# Substitutions in a nanobody designed against a HicB-like antitoxin

The target is a bacterial protein containing a HicB-like antitoxin domain.

Target sequence: MGRRSLTVKKIRKTRRFTVVLERDEDGSYVASIPALAGCHTQGRSVDQAMRRIREAAELWLEVHRERRGGSLPTFDLVGVQQLDLPA

Starting nanobody, numbered sequentially along the chain: QVQLQESGGGLVQPGGSLRLSCAASGSISSFQRLGWYRQPPGKQREWVATIIRNGRTFYADSVKGRFAISRDNAKNTVYLQMNDLKPEDTAVYYCNAMLRRSTSWGQGTQVTVSS

All structures are computer models, and all effects on binding are predicted from them rather than measured.

Round 1. Substituting arginine 53 to lysine in CDR2 leaves predicted affinity about level with the starting design, which remains the reference. Either side chain rests against target Gln42, but lysine avoids arginine's close approach to the like charges of target Arg44 and Arg52. Any relief may be offset by lost contacts between binder Arg33 and target His40, and between binder Ile52 and target Gln42.

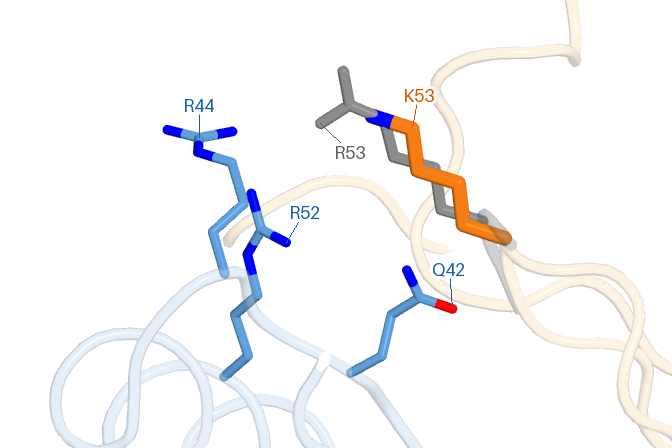
Arginine 53 to lysine near target Gln42, Arg44 and Arg52, with the old side chain gray, the new one orange and target residues blue. These views use one predicted model apiece and draw its polar contacts as dashes; only those that persist from model to model count as bonds in the text.

Round 2. With arginine 56 to asparagine in CDR2, predicted binding falls far behind the reference. Arg56 forms a salt bridge with Asp24 on a target strand, which the shorter, neutral asparagine cannot reproduce. The variant has no reliable modelled placement, suggesting that this charge pair helps to position CDR2.

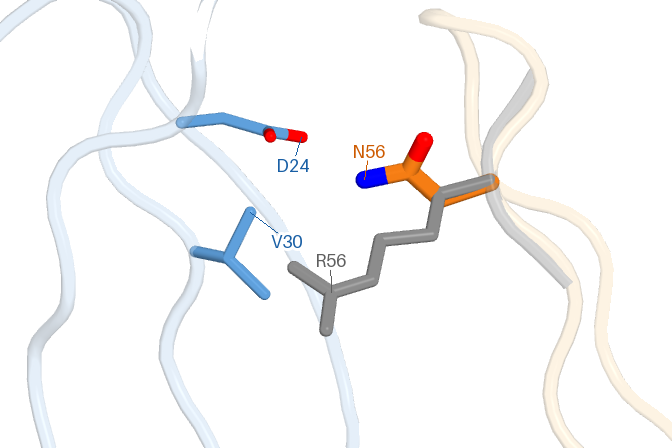
Arginine 56 to asparagine, overlaid on the earlier design's pose, with target Asp24 and Val30.

Round 3. For arginine 100 to glycine in CDR3, binding is expected to improve, and the variant becomes the reference. Both residues only graze target Glu55. In CDR2, Arg53 trades packing on target Gln42 for a backbone hydrogen bond, and Asn54 loses its bond to target Ser28. These contacts do not explain the gain, although glycine may let the loop settle more easily.

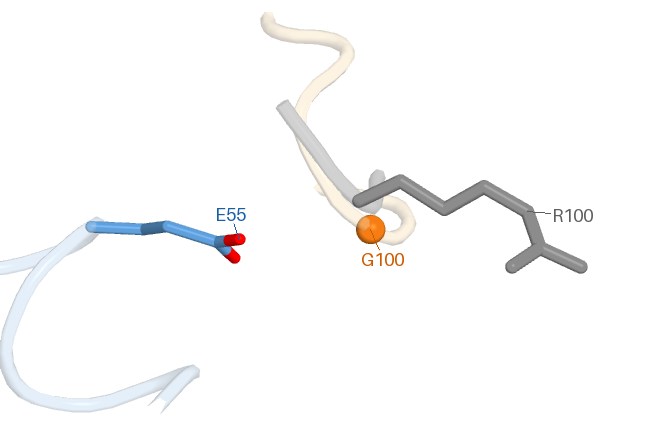
Arginine 100 to glycine beside target Glu55.

Round 4. Methionine 98 to glutamine in CDR3 registers little change in predicted affinity and is not kept. Methionine lies against Glu55, Ala56 and Leu59 of a target helix. Glutamine, similar in length but polar, keeps the Leu59 contact and hydrogen-bonds to the Glu55 backbone, apparently an even exchange for the lost packing.

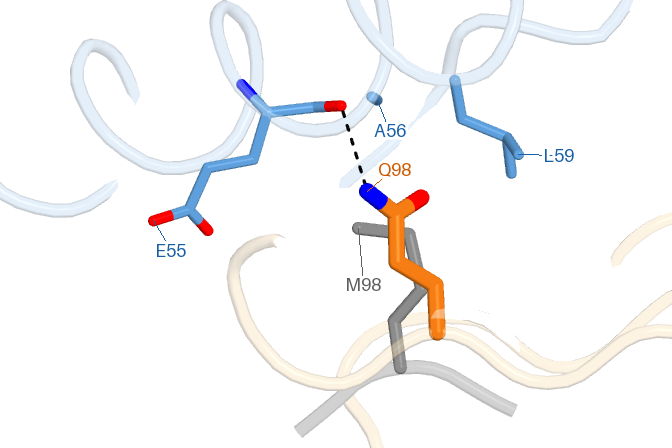
Methionine 98 to glutamine with target Glu55, Ala56 and Leu59.

Round 5. Combining arginine 33 to phenylalanine in CDR1 with arginine 101 to lysine in CDR3 gives modelled binding that trails the reference. Arg33 donates hydrogen bonds to the target backbone at Gly38 and His40, and Arg101 touches target Glu55. The variant cannot be placed with confidence. Phenylalanine's inability to make those bonds is a plausible cause, but this round does not separate the substitutions.

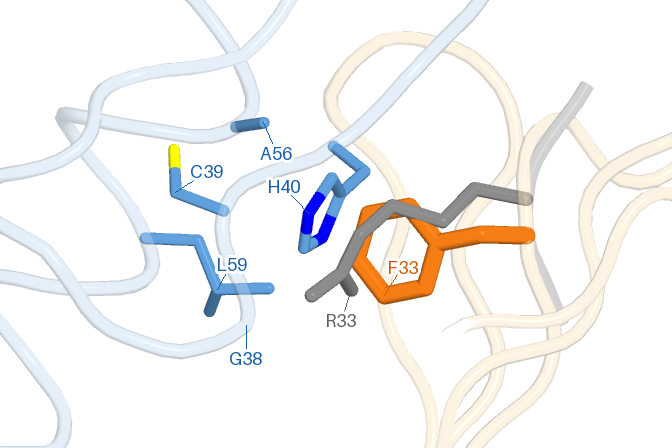
Arginine 33 to phenylalanine with target Gly38, Cys39, His40, Ala56 and Leu59.

Round 6. For threonine 103 to glutamine in CDR3, binding is expected to stay much the same, and the reference stands. Both side chains pack against target Leu59. Binder Asn54 regains its bond to target Ser28, while Arg33 loses its bond to target His40 and framework Tyr37 and Arg45 lose contact with target Val63.

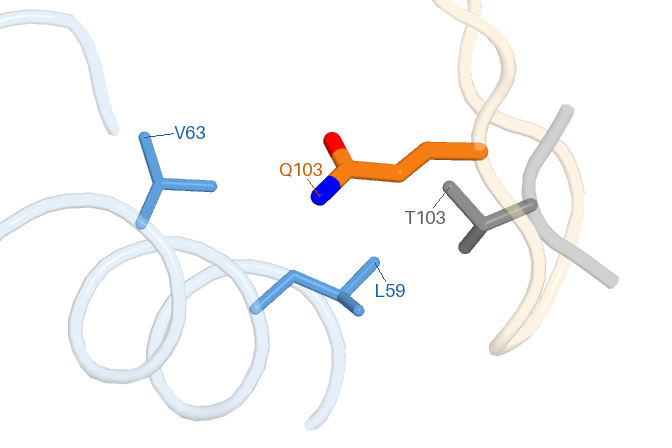
Threonine 103 to glutamine with target Leu59 and Val63.

Round 7. Glutamine 32 to aspartate in CDR1, together with serine 102 to glycine in CDR3, leaves predicted affinity essentially flat, and neither is kept. Aspartate preserves glutamine's packing on target Arg52 and adds a salt bridge to it, but also approaches the negative target Glu55. Attraction and repulsion may cancel. Position 102 makes no consistent contact in either form.

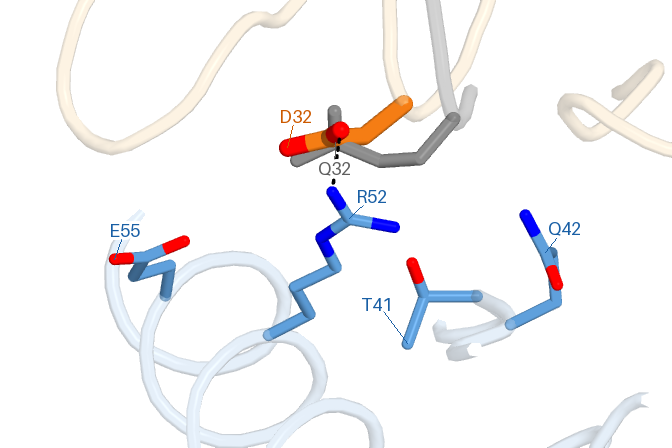
Glutamine 32 to aspartate with target Thr41, Gln42, Arg52 and Glu55.

Round 8. Predicted binding by the asparagine 54 to aspartate variant is far weaker than that of the reference. This CDR2 asparagine hydrogen-bonds to target Asp24, and meets target Gln42 through packing and a backbone bond. The variant yields no dependable pose. Aspartate has nearly the same shape, so the likely problem is replacing a hydrogen-bond donor with a negative charge beside target Asp24 and Asp26.

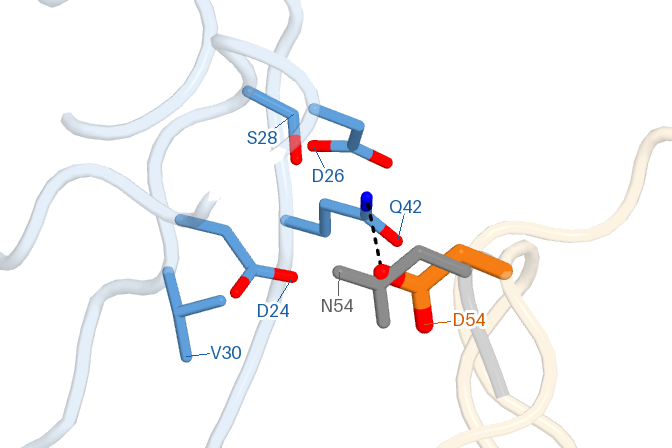
Asparagine 54 to aspartate with target Asp24, Asp26, Ser28, Val30 and Gln42.

Round 9. With arginine 53 to lysine, asparagine 54 to aspartate and arginine 101 to lysine together, binding is predicted to deteriorate. The original residues contact target Gln42, Asp24 and Glu55, but the variant's placement is too uncertain to show what survives. Asp54 is the likeliest cause, given round 8, although the contacts do not explain why this loss is smaller.

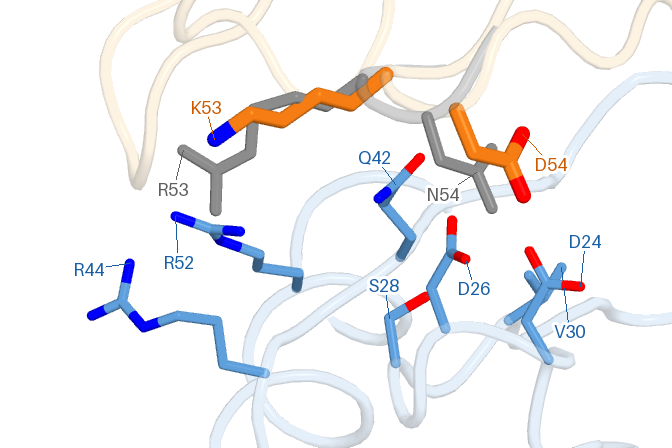
Asparagine 54 to aspartate and arginine 53 to lysine with target Asp24, Asp26, Gln42, Arg44 and Arg52.

Round 10. Pairing methionine 98 to glutamine with threonine 103 to glutamine raises predicted affinity, and the variant becomes the reference. Gln98 retains packing on target Ala56 and Leu59 but gives up Glu55, while Gln103 stays on Leu59. Binder Asn54 recovers its bond to target Ser28, and Arg33 loses its bonds to the target backbone. Neither substitution helped alone, so the benefit seems to require the pair, for reasons the contacts leave unclear.

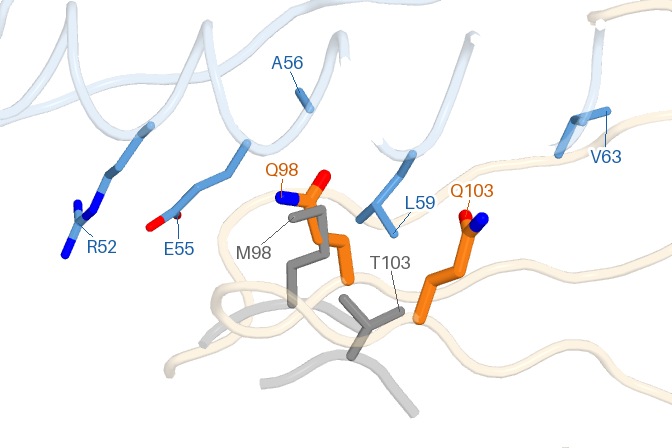
Methionine 98 to glutamine and threonine 103 to glutamine with target Glu55, Ala56, Leu59 and Val63.

Round 11. With serine 30 to aspartate and arginine 33 to glutamine, both in CDR1, modelled binding resembles that of the reference, which is retained. Binder position 30 has no stable contact before or after. Arg33 now only brushes target Gly38 and His40, whereas glutamine hydrogen-bonds to the His40 backbone and to Thr41. Lost contacts from binder Asn54 to target Gln42 and from binder Gln98 to target Ala56 may offset this.

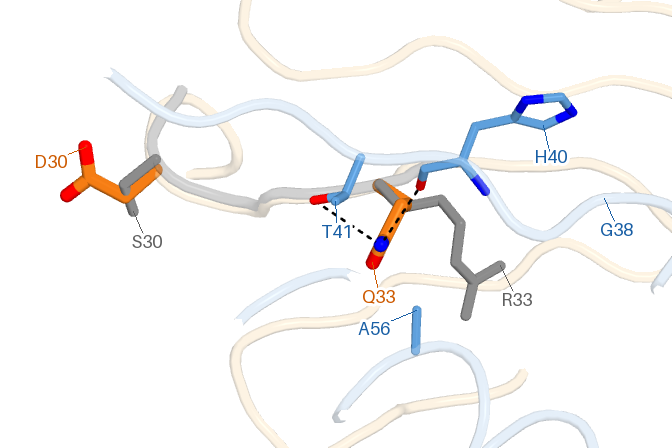
Arginine 33 to glutamine and serine 30 to aspartate with target Gly38, His40, Thr41 and Ala56.

Round 12. For isoleucine 52 to serine in CDR2, binding is expected to deteriorate sharply. Isoleucine covers Val30, His40 and Thr41 on the target's strands, and serine replaces this packing with a hydrogen bond to target Gln42, from which binder Asn54 disengages. Binder Arg33 regains its backbone partners and Arg56 its salt bridge to target Asp24, but these polar gains apparently cannot replace the nonpolar bulk.

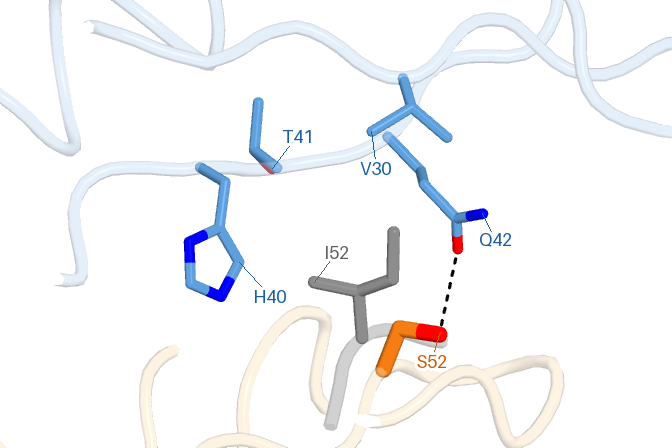
Isoleucine 52 to serine with target Val30, His40, Thr41 and Gln42.

Round 13. Glutamine 98 to tyrosine with glycine 100 to aspartate lowers predicted affinity. Tyrosine keeps the packing on target Ala56 and Leu59 and adds a hydrogen bond to the Ala56 backbone, while aspartate loses glycine's faint contact with target Glu55 and Leu59. A negative charge near Glu55, reduced loop flexibility or the larger ring could each be responsible.

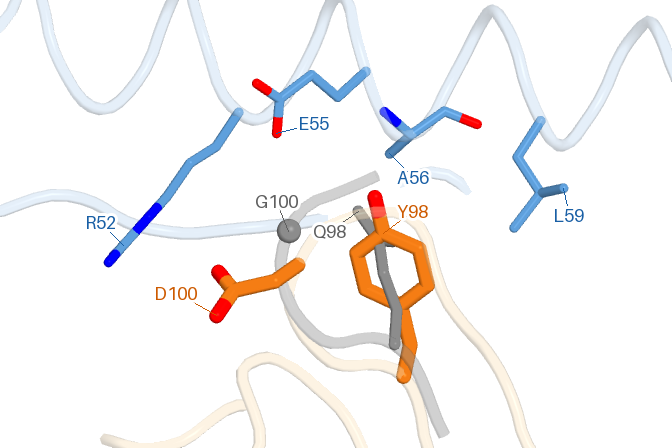
Glutamine 98 to tyrosine and glycine 100 to aspartate with target Arg52, Glu55, Ala56 and Leu59.

Round 14. With glutamine 32 to tryptophan, phenylalanine 58 to serine and glutamine 103 to tyrosine, predicted binding lags far behind the reference. The original residues pack on target Arg52, His40 and Leu59, respectively, and the variant finds no convincing placement. Removing the CDR2 ring from His40 may cost packing, and the new aromatics may crowd the helix, but no single cause is isolated.

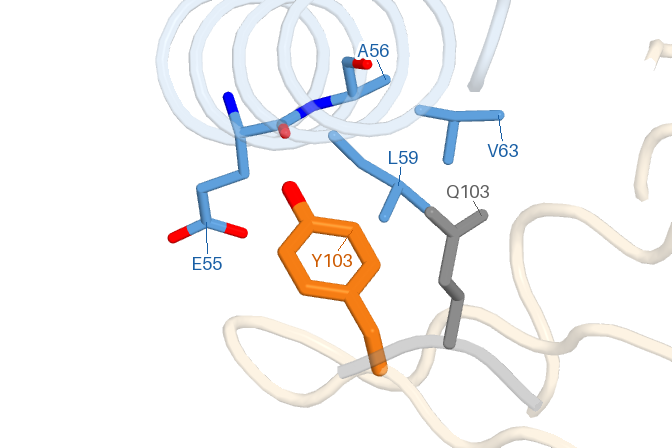
Glutamine 103 to tyrosine with target Glu55, Ala56, Leu59 and Val63.

Round 15. For arginine 33 to phenylalanine alone, binding is predicted to weaken greatly. Arginine lightly touches target Gly38 and His40, phenylalanine only His40, and binder Gln98 loses contact with target Ala56. These small changes hardly account for so large a drop. Together with round 5, the result suggests that a rigid, nonpolar ring is ill suited to this stretch of target backbone.

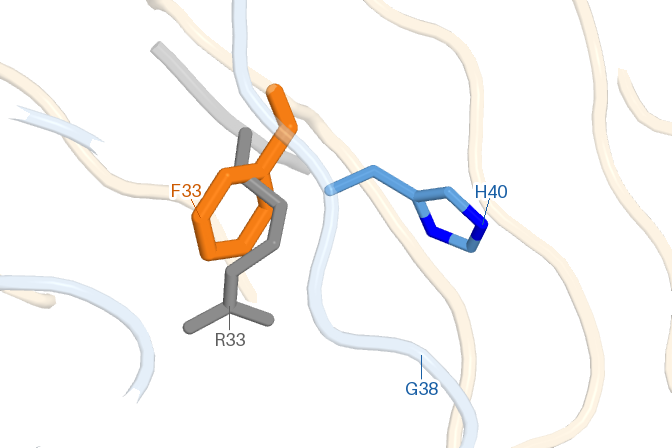
Arginine 33 to phenylalanine with target Gly38 and His40.

Round 16. Arginine 33 to glutamine, arginine 101 to threonine and serine 102 to glycine together raise predicted affinity, giving a new reference. Gln33 packs on target His40 and bonds to its backbone. Thr101 gives up arginine's salt bridge to target Glu55, and position 102 still only skims target Leu59. Binder Gln103 gains a hydrogen bond to target Glu62, while Tyr37 and Ile52 regain packing on target Val63 and Gln42. No substitution can be credited individually, but the Glu55 salt bridge appears dispensable.

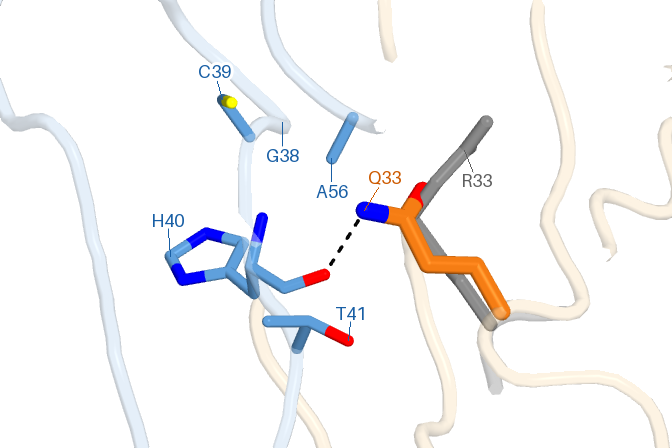
Arginine 33 to glutamine with target Gly38, Cys39, His40, Thr41 and Ala56.

Round 17. Modelled binding by the glutamine 32 to asparagine variant surpasses that of the reference, and the substitution is kept. The shorter amide still packs on target Arg52 and, unlike the aspartate of round 7, brings no charge toward target Glu55. Neighboring binder Gln33 loses its hold on target His40, so the contacts offer no clear reason for the improvement.

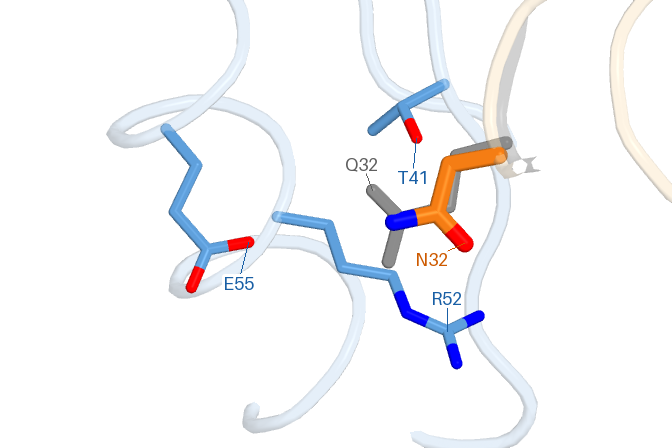
Glutamine 32 to asparagine with target Thr41, Arg52 and Glu55.

Round 18. For glutamine 103 to threonine, which restores the starting residue, binding is expected to decline, and the reference stands. Threonine still packs on target Leu59 but lacks the hydrogen bond to target Glu62, and binder Tyr37 loses target Val63. Glutamine's longer reach probably matters in this background, although it brought no gain in round 6.

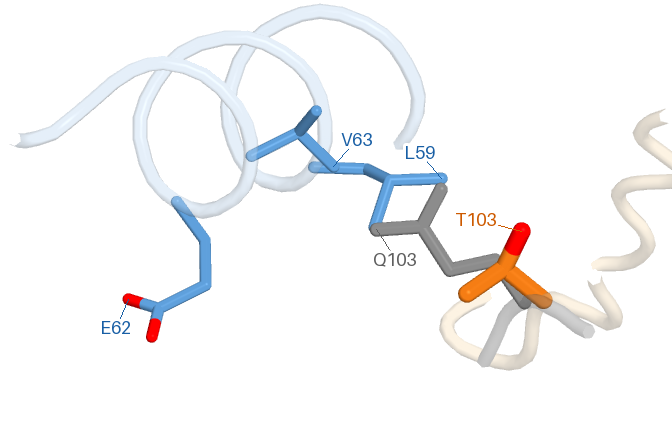
Glutamine 103 to threonine with target Leu59, Glu62 and Val63.

The best design is that of round 17, predicted to bind far better than the starting nanobody and with a confidently modelled interface. Its substitutions leave Asn32 and Gln33 in CDR1, and Gln98, Gly100, Thr101, Gly102 and Gln103 in CDR3.

Final sequence: QVQLQESGGGLVQPGGSLRLSCAASGSISSFNQLGWYRQPPGKQREWVATIIRNGRTFYADSVKGRFAISRDNAKNTVYLQMNDLKPEDTAVYYCNAQLGTGQSWGQGTQVTVSS

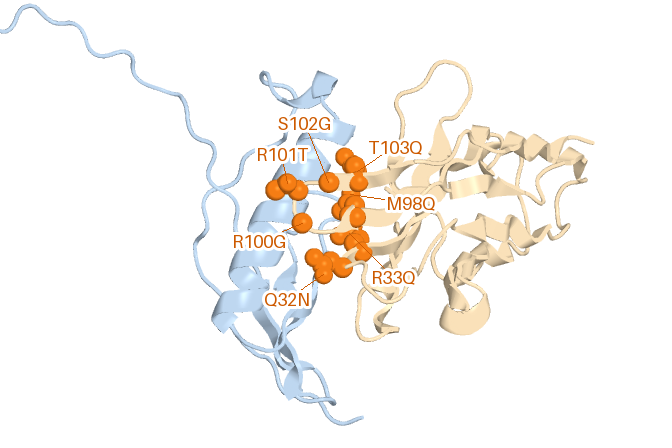
The final complex, with the target pale blue, the binder pale orange and side chains that differ from the start as orange spheres.

On the target's strands and adjoining loops, the predictions favor preserving CDR2. Position 52 needs a bulky nonpolar side chain, here isoleucine, over target Val30, His40, Thr41 and Gln42. Position 54 calls for a neutral donor, asparagine, facing target Asp24, Asp26 and Ser28, and position 56 for a long positive side chain that reaches Asp24. Binder Trp47 and Phe58 add aromatic packing on target His40, although neither is tested alone.

Along the target's helical surface, the predictions favor neutral amides: asparagine at 32 against target Arg52, and glutamines at 98 and 103 on target Leu59, the latter also reaching Glu62. Framework Tyr37 and Trp105 cover target Val63, and Gln44 meets target Glu66. Small, uncharged residues suit binder positions 100 to 102, and glutamine is accommodated at 33. The predictions argue against phenylalanine at 33, a small polar residue at 52, a negative charge at 54 and loss of the arginine at 56. Aromatics at 32, 98 and 103 and aspartate at 100 are also suspect, but are tested only in combinations.